Q: The target is an ABM domain-containing protein: MPKIILEGHIVVAGGDLPAVTSALPTHIQLTRQEAGCLCFEVTQNPNAENIFFVYEEFIDRAAFEKHQRRLRSSDWGRATANVQRHYQVREVH

The starting nanobody is: QLQLVESGGGLVQAGGSMRLSCAASRNIYPLTVGWHRQAPGKQRELVAKIIMSYTFYADSVKGRFTISRDNTKNTVYLQMNSLKVEDTAVYYCAAKSGMESKTYWGQGTQVTVSS

A: All structures and binding effects here are computed estimates that only experiments could confirm.

Q: Numbering each chain sequentially, what do the binder mutations Phe56→Tyr and Ser97→Gln do?

A: Phe56 in CDR2 rests against target Asn45, Pro46 and Phe53, while Ser97 in CDR3 grazes target Glu41. The design underperforms the start in silico. Gln97 hydrogen-bonds to Glu41, but Tyr56 trades its three partners for target Asn47, a loss that may outweigh the gain.

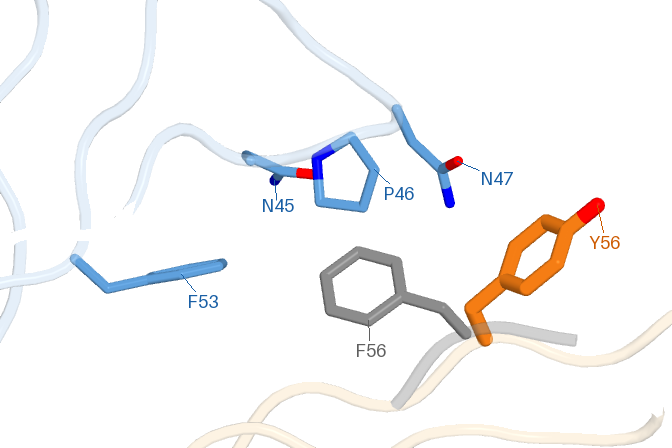
Phe56→Tyr near target Asn45, Pro46, Asn47 and Phe53, with the old side chain gray, the new one orange and target residues blue. Each close-up shows one of several predicted models, with close polar atoms joined by dashes; only those that persist from model to model count as bonds in the text.

Q: What about Pro30→Met in CDR1?

A: Pro30 sits against target Cys39 and Tyr55. Predicted affinity falls sharply, and no reliable pose emerges. Proline's compact, rigid ring may hold the loop in shape.

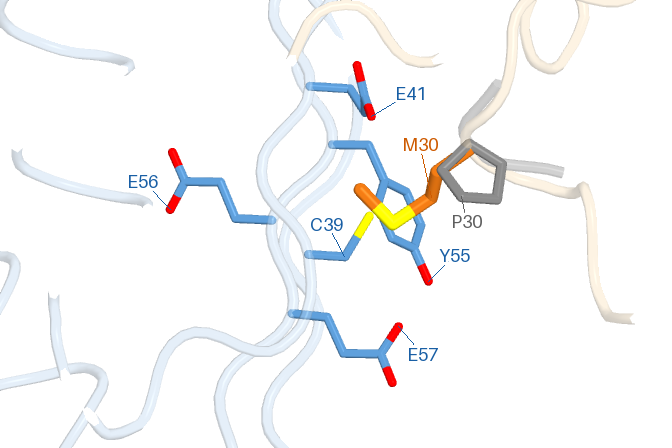
Pro30→Met laid onto the earlier pose, near target Cys39, Glu41 and Tyr55.

Q: And Phe56→Ser with Gly98→Ser?

A: Phe56 covers target Asn45, Pro46 and Phe53, and the Gly98 backbone in CDR3 hydrogen-bonds to target Arg32 and Glu41. This pair outperforms the start in silico and becomes the working design. Ser98 keeps those bonds and adds others to Arg32, Glu41 and the target's Val42 backbone, while Ser56 only brushes target Asn47. The added bonds plausibly help, though neither mutation is tested alone.

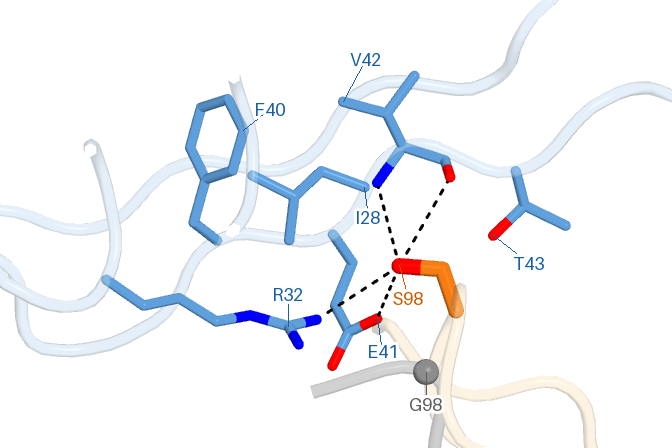
Gly98→Ser near target Arg32, Glu41 and Val42, with the old binder laid onto the new pose.

Q: How does Tyr54→Ser fare?

A: Tyr54 in CDR2 hydrogen-bonds to target Asn47 and leans on target Phe53. The modelled interaction gets much weaker. Ser54 retains both partners and adds a bond to target Asn45, but binder Pro30 loses target Cys39, and binder Ser98 loses target Arg32. The larger residue may help position the whole interface.

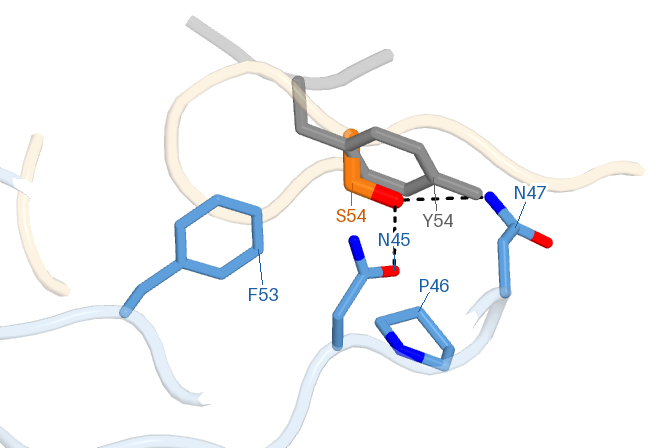
Tyr54→Ser near target Asn45, Asn47 and Phe53.

Q: What happens with Ser97→Thr and Lys102→Tyr in CDR3?

A: Ser97 now hydrogen-bonds to target Arg32 and Glu41, while Lys102 has no lasting target contact. The result is inferior by the score. Thr97 rests against Glu41 without those bonds, Tyr102 finds no steady partner, and binder Tyr29 loses target Glu7. Threonine's extra methyl may disturb the polar network.

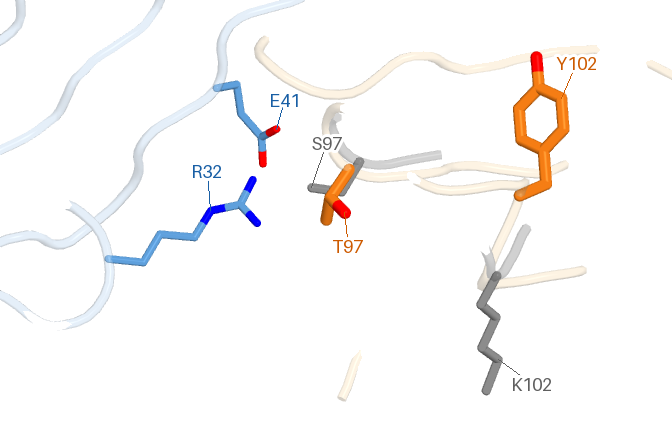
Ser97→Thr and Lys102→Tyr, with target Arg32 and Glu41.

Q: What about Pro30→Ile with Ile51→Lys?

A: Pro30 touches target Cys39, Glu41 and Tyr55, and Ile51 in CDR2 meets target Phe53. Predicted affinity falls far below that of the working design. With no dependable pose, losing the ring and placing a charge against Phe53 are both possible causes.

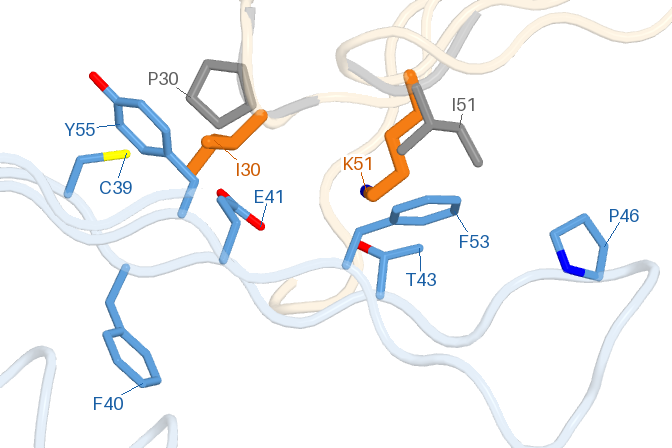
Pro30→Ile and Ile51→Lys laid onto the earlier pose, near target Cys39, Phe53 and Tyr55.

Q: And Pro30→Val with Met52→Leu?

A: Pro30 has those same partners, and Met52 in CDR2 lies against target Gly8 and Val54. In silico, the design underperforms by a wide margin. Its placement is uncertain, so contacts cannot explain the drop, though it fits a need for proline.

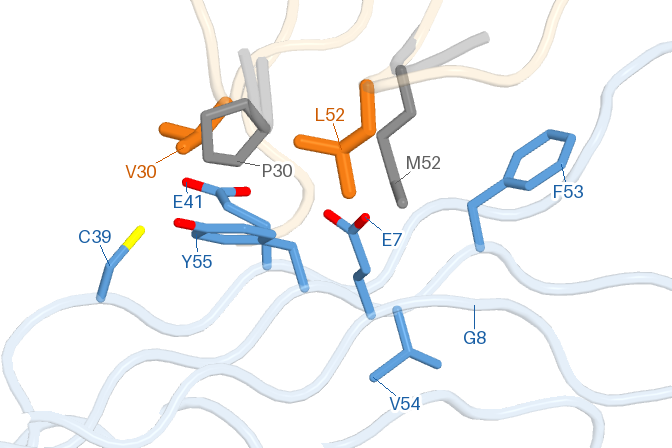
Pro30→Val and Met52→Leu near target Gly8, Cys39, Val54 and Tyr55.

Q: What do Tyr29→Thr and Leu31→Ile do in CDR1?

A: Tyr29 hydrogen-bonds to target Glu7 and rests on it and target Tyr55, while Leu31 touches target Glu41. The modelled interaction weakens greatly, leaving no trustworthy pose. Threonine may be too short to replace tyrosine, though Ile31 could also contribute.

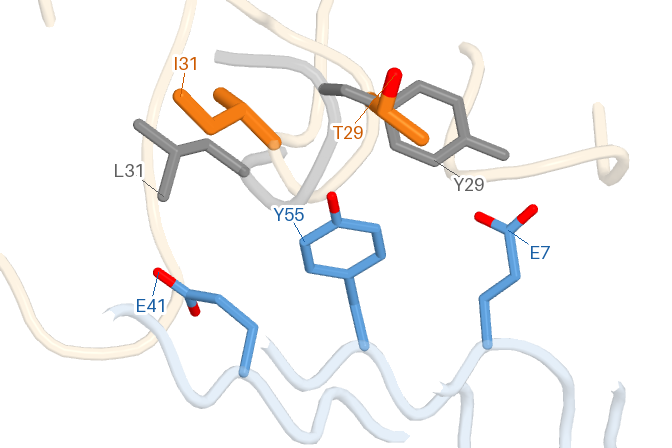
Tyr29→Thr and Leu31→Ile near target Glu7, Glu41 and Tyr55.

Q: How about Ser98→Gly with Ser101→Thr?

A: Ser98 bonds to target Arg32, Glu41 and Val42, whereas Ser101, also in CDR3, has no steady partner. This design is far inferior by the score. Gly98 merely skims target Glu41, Val42 and Thr43, and Thr101 remains unengaged, so the lost hydrogen bonds are the likelier cause.

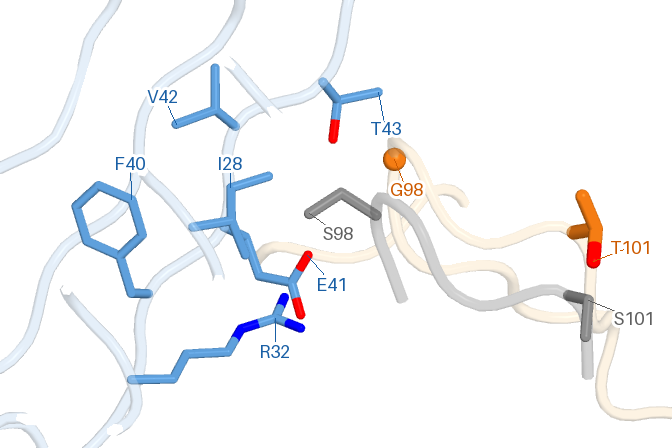
Ser98→Gly and Ser101→Thr, with target Arg32, Glu41, Val42 and Thr43.

Q: What does Tyr54→Lys do?

A: Tyr54 bonds to target Asn47 and contacts target Phe53. Predicted affinity falls. Lys54 still reaches Phe53, perhaps through its long hydrocarbon stem, but the missing hydrogen bond and ring probably cost it.

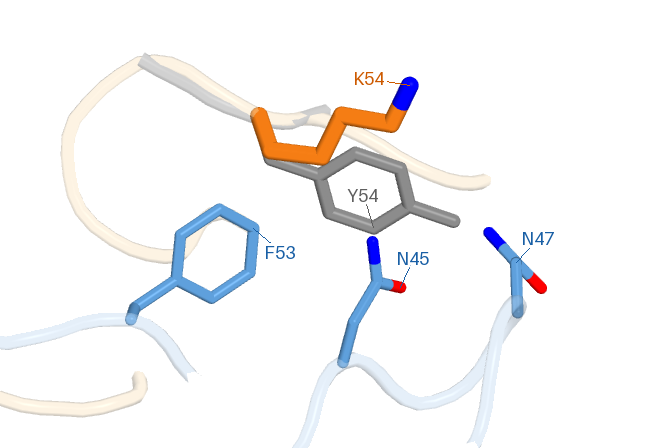
Tyr54→Lys near target Asn45, Asn47 and Phe53.

Q: And Pro30→Phe?

A: Pro30 nestles against target Cys39, Glu41 and Tyr55. The mutant underperforms heavily in silico and cannot be placed with confidence. Hydrophobic bulk apparently cannot substitute for proline's shape.

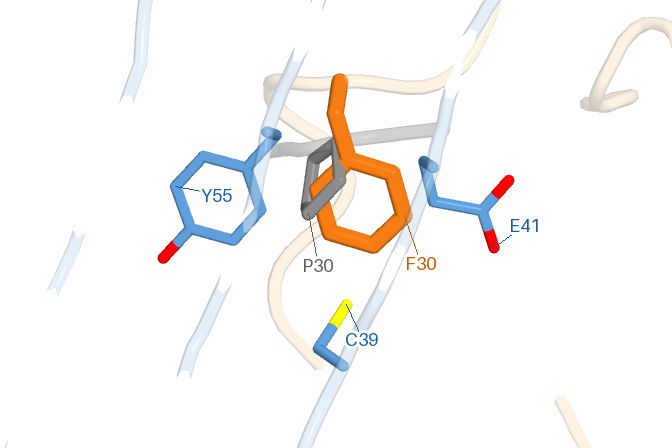
Pro30→Phe near target Cys39, Glu41 and Tyr55.

Q: What happens with Ser97→Arg?

A: Ser97 hydrogen-bonds to target Arg32 and Glu41. Predicted affinity rises, and the working design takes on Arg97. It forms a salt bridge with Glu41, which seems to outweigh repulsion from the nearby positive Arg32.

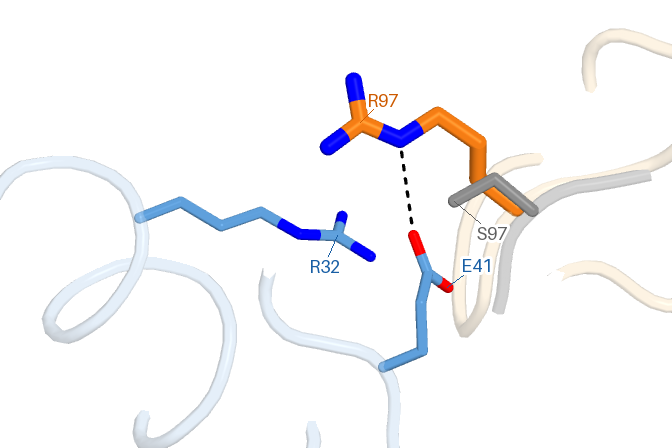
Ser97→Arg near target Arg32 and Glu41.

Q: How do Tyr29→Asn and Ser56→Asn fare?

A: Tyr29 engages target Glu7 and Tyr55, while Ser56 grazes target Asn47. The pair is far inferior by the score. Asn29 holds no steady contact and Asn56 still only grazes Asn47, which points to the missing tyrosine.

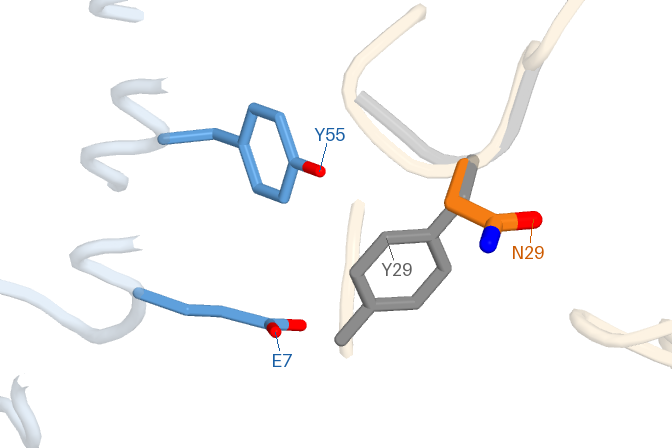
Tyr29→Asn near target Glu7 and Tyr55.

Q: What about Tyr29→Glu with Tyr54→Phe?

A: Tyr29 bonds to target Glu7 and touches target Tyr55. Tyr54 now lies along target Asn45, Pro46 and Phe53 and bonds to Asn47. The modelled interaction gets much weaker. Glu29 keeps Tyr55 but puts a negative charge beside Glu7, while Phe54 touches Pro46 and Asn47 without a hydrogen bond. Repulsion and the missing hydroxyl may both matter.

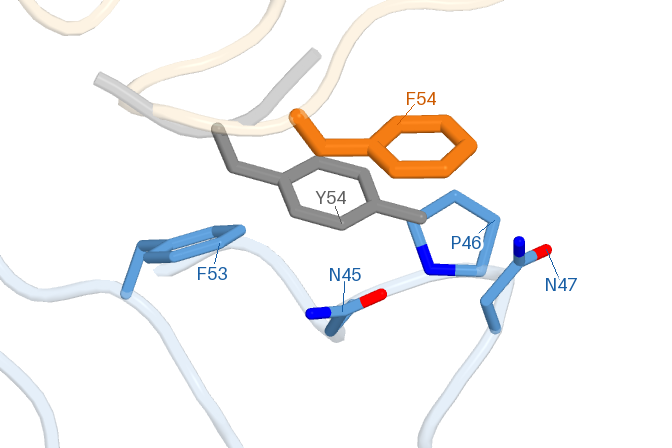
Tyr54→Phe near target Asn45, Pro46, Asn47 and Phe53.

Q: And Met52→Leu with Ser56→Phe?

A: Met52 now contacts target Glu7 and Val54, and Ser56 scarcely reaches target Asn47. The design is superior by the score, so both mutations are kept. Leu52 settles against target Tyr55, and the restored Phe56 covers target Asn45, Pro46, Asn47 and Phe53. Broader nonpolar packing probably helps, though the credit cannot be divided.

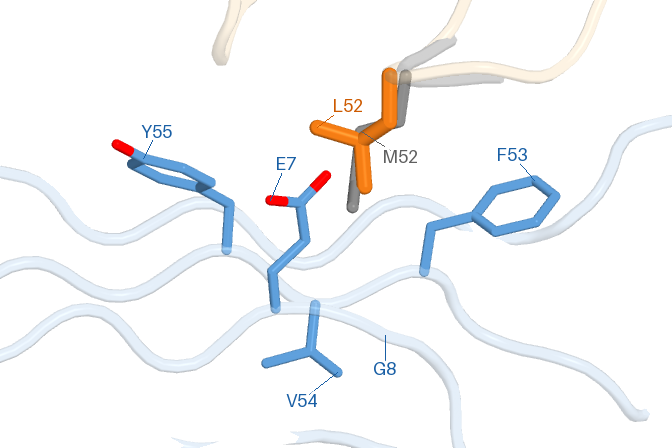
Met52→Leu near target Glu7, Val54 and Tyr55.

Q: What does Ser98→Ile do?

A: Ser98 bonds to the target's Arg32, Glu41 and Val42 backbone. Predicted affinity falls steeply, and no credible pose remains. Isoleucine lacks the hydroxyl and probably crowds this polar site.

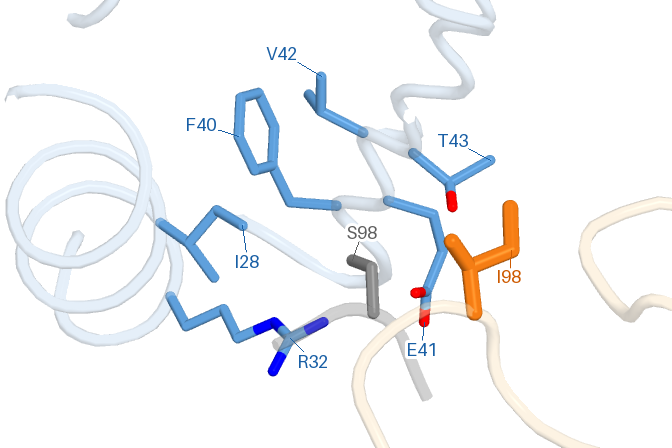
Ser98→Ile near target Arg32, Glu41 and Val42.

Q: Which design is best overall?

A: The one carrying Met52→Leu, Ser97→Arg and Gly98→Ser, which far outperforms the start in silico and has a confidently predicted interface: QLQLVESGGGLVQAGGSMRLSCAASRNIYPLTVGWHRQAPGKQRELVAKIILSYTFYADSVKGRFTISRDNTKNTVYLQMNSLKVEDTAVYYCAAKRSMESKTYWGQGTQVTVSS

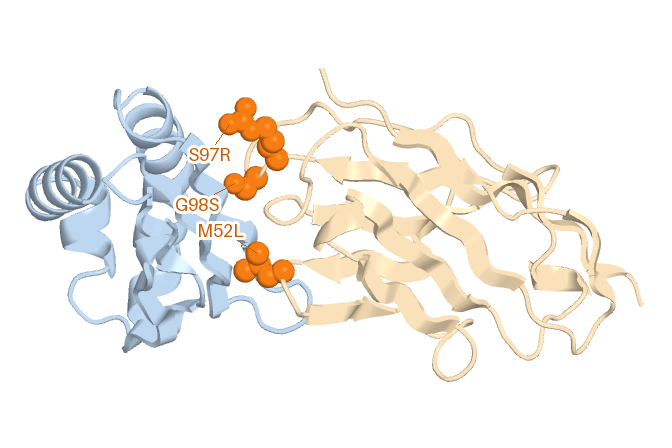
The final complex, with the target pale blue, the binder pale orange and side chains that differ from the start as orange spheres.

Q: What does this target want from a binder?

A: The predictions favor a polar CDR3 facing target Arg32 and Glu41: a small hydrogen-bonding Ser98, with Arg97 pairing with Glu41 and binder Glu100 with Arg32. Between them, the binder's nonpolar Met99 rests on target Leu24, Pro25 and Ile28.

In CDR1, they favor Tyr29 reaching target Glu7 and Tyr55, and rigid Pro30 against target Cys39 and Tyr55. In CDR2, they favor aliphatic Ile51 and Leu52 and aromatic Tyr54 and Phe56 over the target surface around Pro46, Phe53 and Tyr55.

They argue against replacing Pro30 or Tyr54 and against a bulky hydrophobic residue at binder position 98. Replacing Tyr29 also looks costly, although that evidence comes only from paired mutations.